Biochemist: The target is PTS sugar transporter subunit IIB from Chloroflexota: MTNRTLKILAVCGSGVVSSSMIVTQIKDILGAHNIKVQTFELMPQMVKSHLERNEADLVVATTKVPGDIDIPIINAVALLSGMGKEQFVEELVTTAKKILDEGNGG

The starting binder is: SNYLTEKELRIEFNKLVATIIALMDLYADENIEPLMNELRDLTNRYIGGGTLSPREAFEEILRIARKYLGGRKFEGNWYDMLIEHIKKILKRIQ

Computed backbone of the complex, before any changes:
Amino acid sequence: MTNRTLKILAVCGSGVVSSSMIVTQIKDILGAHNIKVQTFELMPQMVKSHLERNEADLVVATTKVPGDIDIPIINAVALLSGMGKEQFVEELVTTAKKILDEGNGG
Amino acid sequence: SNYLTEKELRIEFNKLVATIIALMDLYADENIEPLMNELRDLTNRYIGGGTLSPREAFEEILRIARKYLGGRKFEGNWYDMLIEHIKKILKRIQ
């Protein structure tokens, strides 16, 4: 159990509006589990360079993210369509809790 | 009794456009511009004051989904879920 803020990179390829839509849903989902979130909206080609200078816990993406990315990447297509949203919520919450548990020095 | 309203159909259409684009972005190693051009043209003909009926628009979006995403390997069953979802909407158009 931890209360540190989880840092999430929100990445969409086309349509800037879609990344803001997934950010709102991510914050709502994780907020319902008392997980504080800071999000950064990035173009996919910026993710690797961002991680070279900054820490982040996971990527939530609706597009390919180029480069070797060492943090988890969760496919967020379900947030656009509503198809498979229950599985996405489970994956997001489980991953977030695992990261926070590991950060507390499991 | 289970027919979708015009407002609901517009919402579903916009969701499908975003979903098709995202799936192409995630799983294709191809230029996305042809897909983007077809989707923009379709959107103009349906939502942008054009002449397409909702049924024609959703039949066309099904064709586009098959054209660009069909035959590709996706993680999970995204293609099958997308096609099934579009077909379910078509059954709810009066």

Structural biologist: Every structure and binding outcome here is a prediction, with no affinity measurement behind it.

Biochemist: What does A18I+L26M+G70K+W78M do to the binder?

Structural biologist: It is predicted to bind much more weakly than the start, which remains our reference. Originally, L26 rests on target T62 and T63, and W78 covers target V77, A78 and M83. The mutant cannot be placed reliably, so its contacts are unknown.

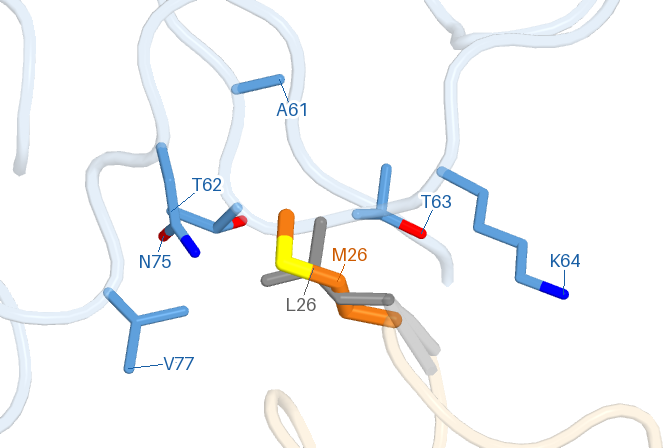
L26M near target T62, T63 and N75, with the old side chain gray, the new one orange and target residues blue. The close-ups each come from a single predicted structure, whose polar contacts are dashed; a bond that most other predictions lack is treated as absent in the text.

Biochemist: And K15A+L23F+Y27H?

Structural biologist: Predicted binding is far weaker, with no dependable pose. In the reference, L23 lies against target V77 and Y27 hydrogen-bonds to target N75. Phenylalanine might crowd the valine, and histidine might fall short of the asparagine.

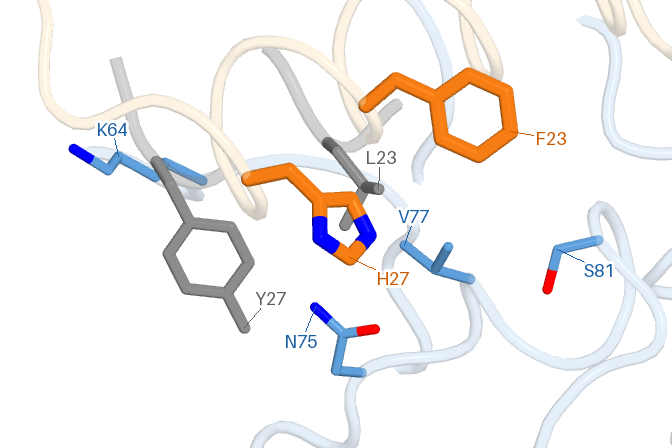
L23F+Y27H beside target N75 and V77.

Biochemist: What about D25S+R66I+F74M?

Structural biologist: This mutant is predicted to bind more tightly and becomes the reference. Serine 25 touches target T63 just as aspartate did, while binder positions 66 and 74 have no steady contact before or after. Removing a charge at the interface may help, but these contacts don't explain the gain.

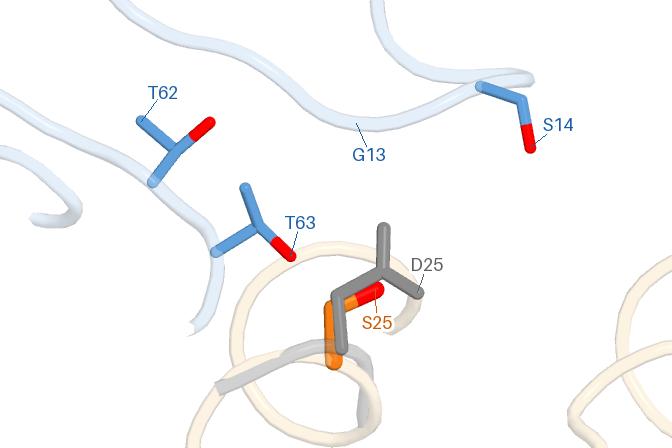
D25S near target S14, T62 and T63.

Biochemist: From there, K15L+I21L+D29E+H85R?

Structural biologist: It is predicted to bind far more weakly. E29 preserves the salt bridge to target K64, and R85 stays against target M83 while adding a hydrogen bond to the backbone of target S81. However, L21 reaches only target V16, where isoleucine also met G15. Branching may matter there, though that small loss hardly explains the drop.

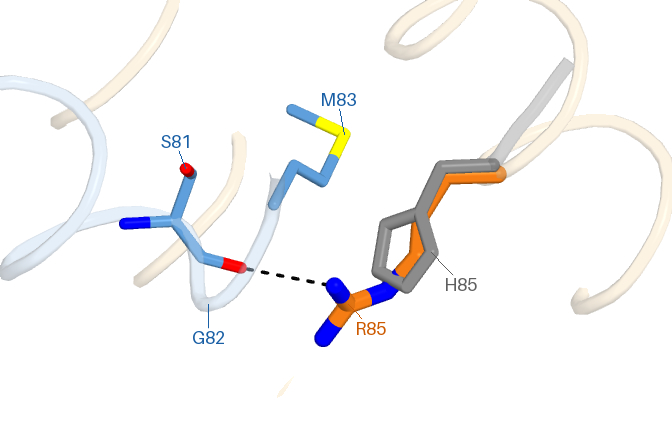
H85R beside target S81, G82 and M83.

Biochemist: How does A18M+A22L+L82Y fare?

Structural biologist: Much weaker binding is predicted. The pose shifts: M18 meets target S81, position 22 moves from target T62 to V77 and L80, and Y82 stays on target M83. Binder L16 and T19 gain contacts, but S25 leaves target T63. Enlarging the alanines may push the first helix out of place.

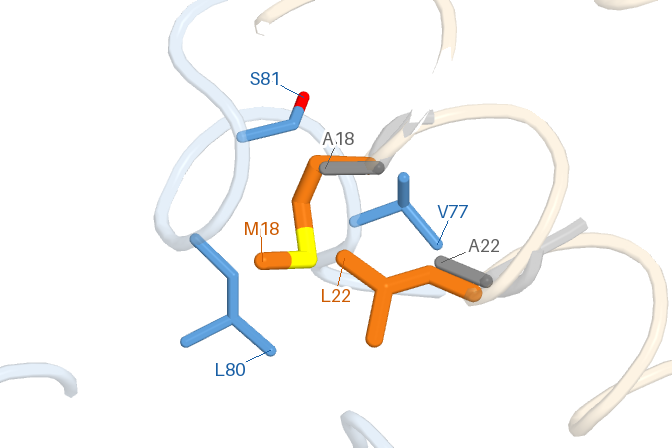
A22L and A18M near target V77, L80 and S81, with the old binder laid onto the new pose.

Biochemist: What happens with I21P+L26V+D29T+L82Q?

Structural biologist: It is predicted to bind much more weakly, and its placement is uncertain. Proline could disrupt the first helix where I21 meets target G15 and V16, and threonine lacks the charge that pairs D29 with target K64.

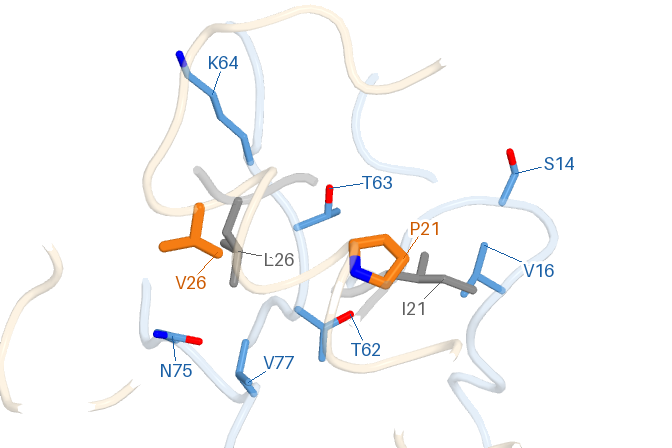
L26V and I21P near target V16, T62 and T63.

Biochemist: And L23S+S25W+A28Y+D29E?

Structural biologist: Predicted binding falls sharply, and no credible complex emerges. Serine offers target V77 little of leucine's nonpolar surface, and tryptophan may be too large beside target T63. Whether the backbone hydrogen bond from binder position 28 to target K64 survives is unknown.

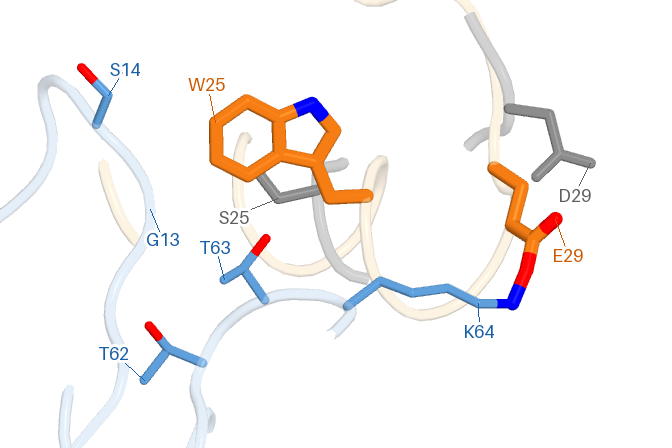
S25W and D29E near target T63 and K64.

Biochemist: What of A22G+L23V+A28T?

Structural biologist: The prediction is much weaker binding, without a trustworthy pose. Glycine removes the methyl group touching target T62, and valine shortens the reach toward target V77. Both also favor helices less than the residues they replace.

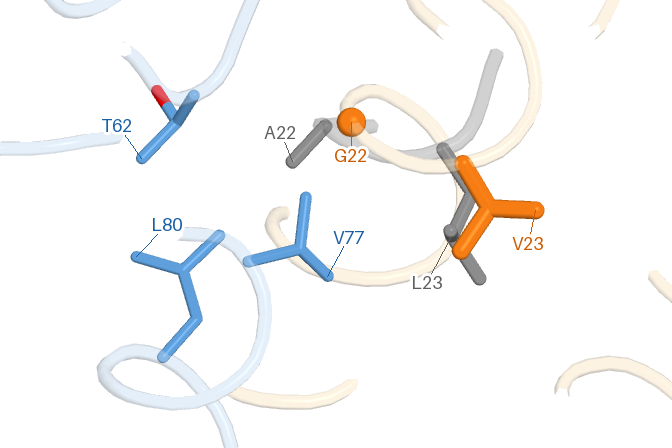
A22G+L23V near target T62, V77 and L80.

Biochemist: How about K15A+L26F+M36L+L82W?

Structural biologist: This one is predicted to bind far more weakly, with its position unresolved. Rigid rings may fit poorly where L26 meets target T62 and T63, or where L82 meets target M83. M36L also alters a residue touching target G15.

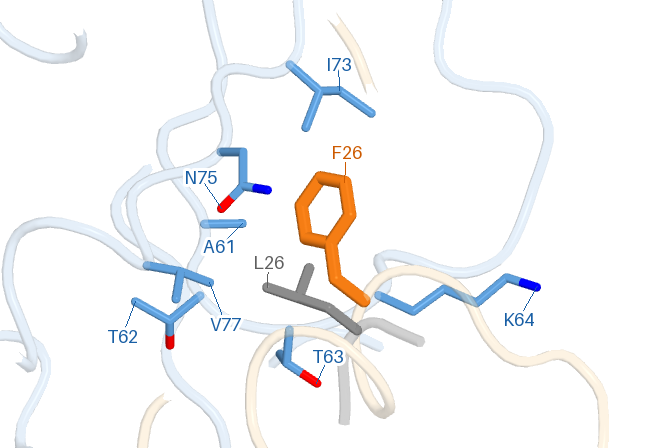
L26F among target T62, T63, N75 and V77.

Biochemist: And S25Q+L26M+W78E+H85R?

Structural biologist: It is predicted to bind more tightly and takes over as the reference. Q25 keeps serine's contact with target T63, reaches target G13 and hydrogen-bonds to the backbone of target S14. Its own backbone bonds to target T63 and the K64 backbone. M26 adds target N75 to leucine's contacts. E78 trades tryptophan's nonpolar contacts for a hydrogen bond to that same asparagine, while R85 stays on target M83, joined by binder M81.

Glutamine's amide plausibly suits the exposed loop backbone, but no mutation is tested alone. L26M and H85R also appear in earlier mutants predicted to bind more weakly, so context matters.

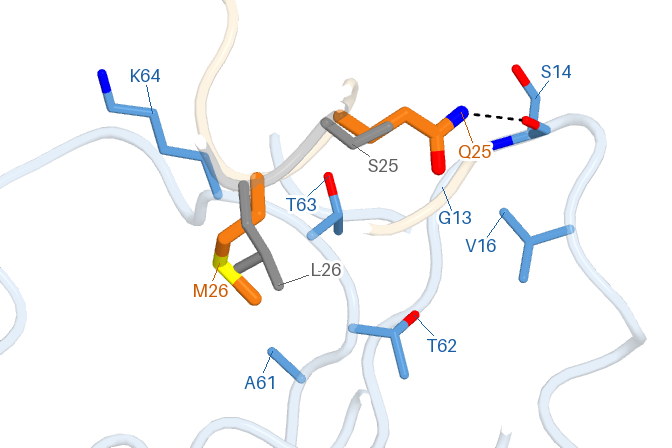
L26M and S25Q near target G13, S14, T62, T63 and K64.

Biochemist: On that background, A22R+Y27L+L82K?

Structural biologist: Binding is predicted to be much weaker, and the pose is unreliable. A22 lies just within reach of target T62, V77 and L80, probably a poor place for a long, charged arginine. L82K puts another charge where leucine meets the nonpolar target M83.

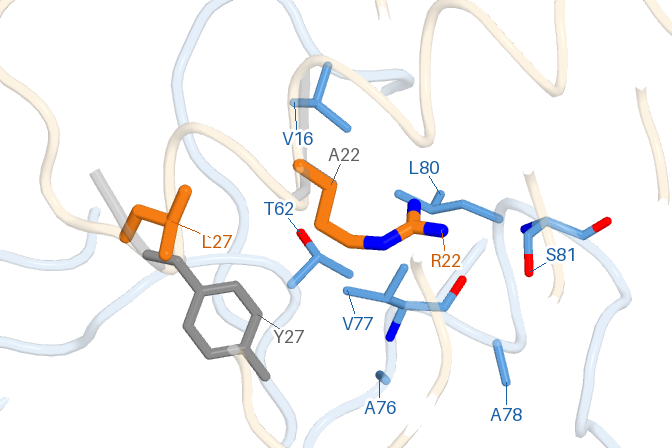
A22R and Y27L near target T62, V77 and L80, with the mutant laid onto the reference pose.

Biochemist: What does M26L+Y27E+M36E+E78W give?

Structural biologist: Far weaker predicted binding. W78 regains target V77, A78 and M83, but binder positions 26, 27 and 78 all lose target N75. Q25 also loses its bond to target S14, and L82 leaves target M83. Tryptophan's restored surface apparently cannot compensate.

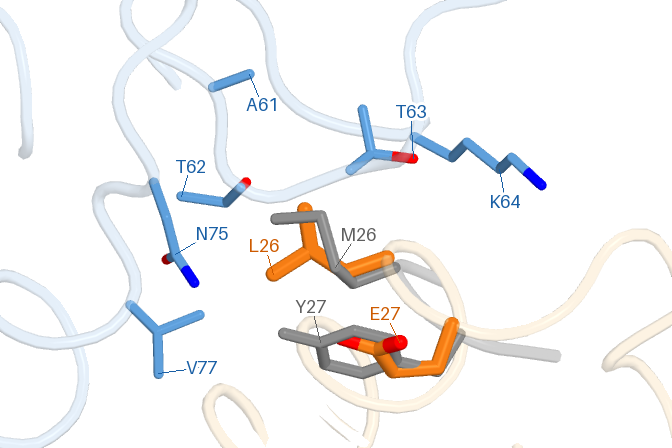
M26L+Y27E near target T62, T63 and N75.

Biochemist: And T19N+A22L+L23I+L82Y?

Structural biologist: It is predicted to bind much more weakly, in a different pose. Binder positions 19, 23 and 82 lose target S81, V77 and M83 respectively, while L22 lands on target T63 and K64. Both mutants combining A22L and L82Y move, suggesting that one or both additions of bulk disturb the fit.

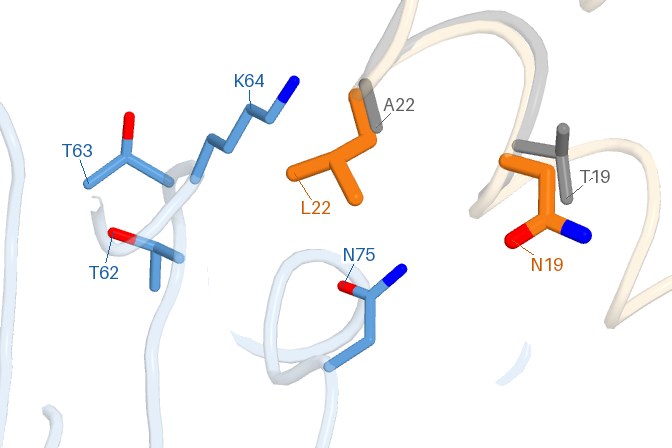
A22L and T19N near target T63, K64 and N75, with the old binder laid onto the new pose.

Biochemist: What about K15D+M36W+R85E?

Structural biologist: Predicted binding drops steeply, leaving no convincing pose. K15 only grazes target L80 and S81, M36 has no steady contact, and R85 leans on target M83. The charge reversals could matter, but the contacts point to no clear cause.

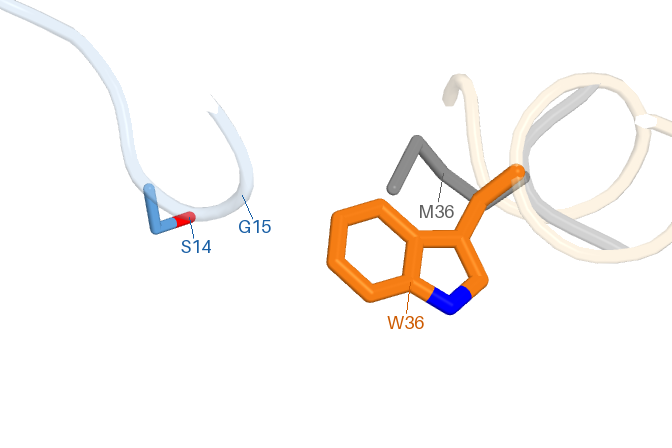
M36W near target S14 and G15, with the mutant laid onto the reference pose.

Biochemist: And T19S+M36E+E78Q?

Structural biologist: It is predicted to bind far more weakly. S19 still touches target S81, and E36 makes no steady contact. Q78 loses the hydrogen bond and only brushes target N75 and V77, while Q25 slips off target G13. Glutamate may be the better acceptor for the asparagine's amide.

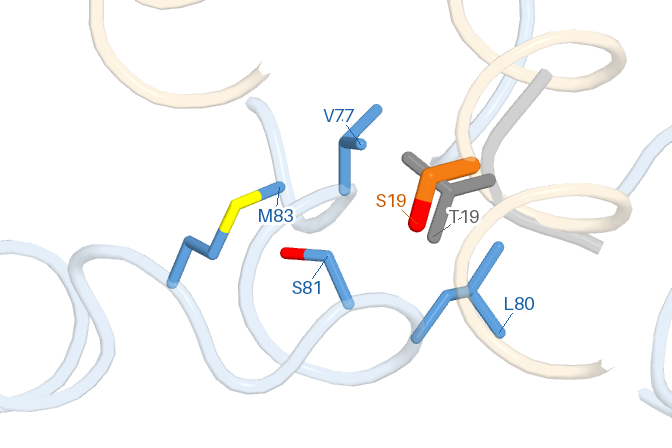
T19S near target L80, S81 and M83.

Biochemist: How does Q25D+M36K+E78W compare?

Structural biologist: The prediction is for much weaker binding. D25 still touches target T63 but loses target G13 and the hydrogen bonds. W78 again swaps the bond to target N75 for nonpolar contacts, and K36 just skims target S14 and G15. Aspartate's side chain normally cannot donate a hydrogen bond, which may hurt beside this loop.

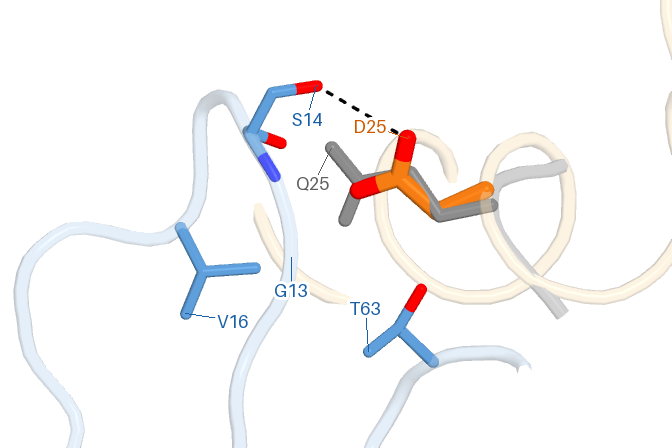
Q25D near target G13, S14 and T63.

Biochemist: What of Q25N+D29W+M81V?

Structural biologist: This mutant is predicted to bind much more weakly. N25 keeps all of glutamine's contacts, and V81 still meets target M83, although binder L82 loses it. W29 gives up the salt bridge to target K64 and rests on target S14 instead. That lost charge pair is a plausible cause.

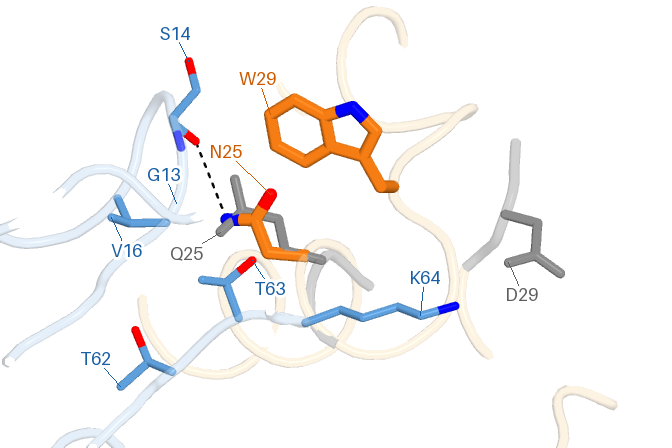
Q25N+D29W near target S14, T63 and K64.

Biochemist: And Q25D+M26I+M81K?

Structural biologist: Far weaker binding is predicted, with no reliable placement. Position 25 loses its amide, branched isoleucine may not follow methionine's path toward target N75, and lysine brings charge beside target M83.

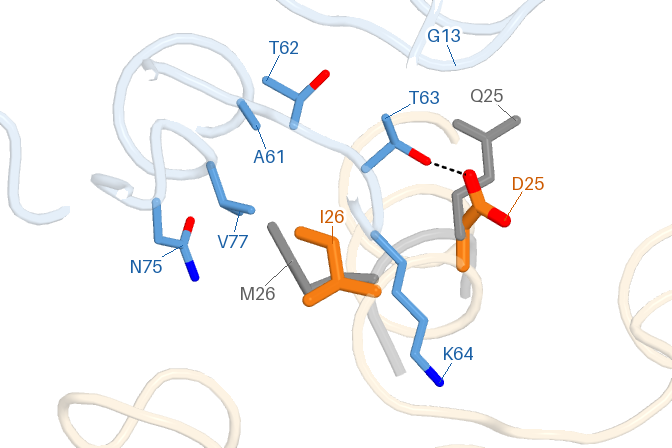
Q25D+M26I near target G13, T62, T63 and N75.

Biochemist: What about K15L+I21R+L23E?

Structural biologist: It is predicted to bind much more weakly, and no clear pose forms. In the reference, I21 and L23 cover target V16 and V77. Charged replacements would probably be costly to bury against those valines.

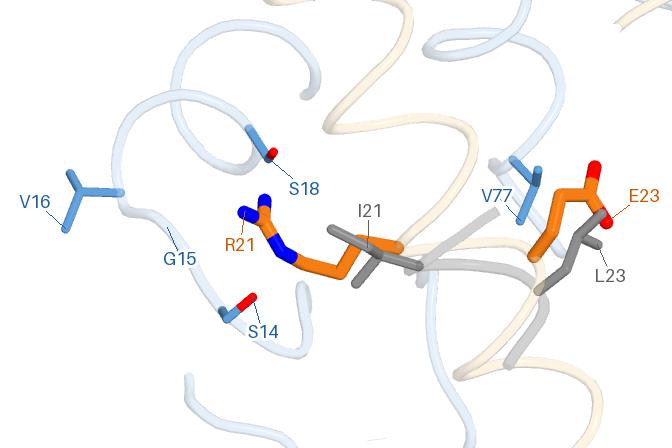
I21R+L23E near target V16 and V77.

Biochemist: Which design comes out best overall?

Structural biologist: The one carrying D25S+R66I+F74M followed by S25Q+L26M+W78E+H85R. It has a confidently modelled interface and is predicted to bind far more tightly than the start.

Its sequence is: SNYLTEKELRIEFNKLVATIIALMQMYADENIEPLMNELRDLTNRYIGGGTLSPREAFEEILRIAIKYLGGRKMEGNEYDMLIERIKKILKRIQ

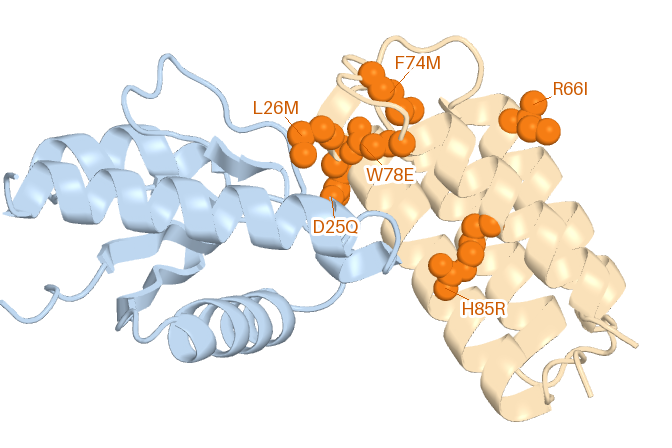
The final complex, with the target pale blue, the binder pale orange and side chains that differ from the start as orange spheres.

Biochemist: So what does this target want from a binder?

Structural biologist: The predictions favor a closely fitted first helix: T19 against target S81, nonpolar I21 and L23 on target V16 and V77, and a small alanine at 22. They favor an amide at 25, preferably glutamine in these designs, bridging the target's G13–S14 and T63–K64 loops. Next to it, flexible M26 spans target T62, T63 and N75, and acidic D29 pairs with target K64. From the fourth helix, E78 hydrogen-bonds to target N75, while M81, L82 and R85 gather around target M83.

They disfavor bulk at binder position 22, rings at 82, aspartate at 25, charges facing the target's valines, and losing the polar links to target K64 and N75. Since every mutant changes several residues, these preferences are inferred from combinations.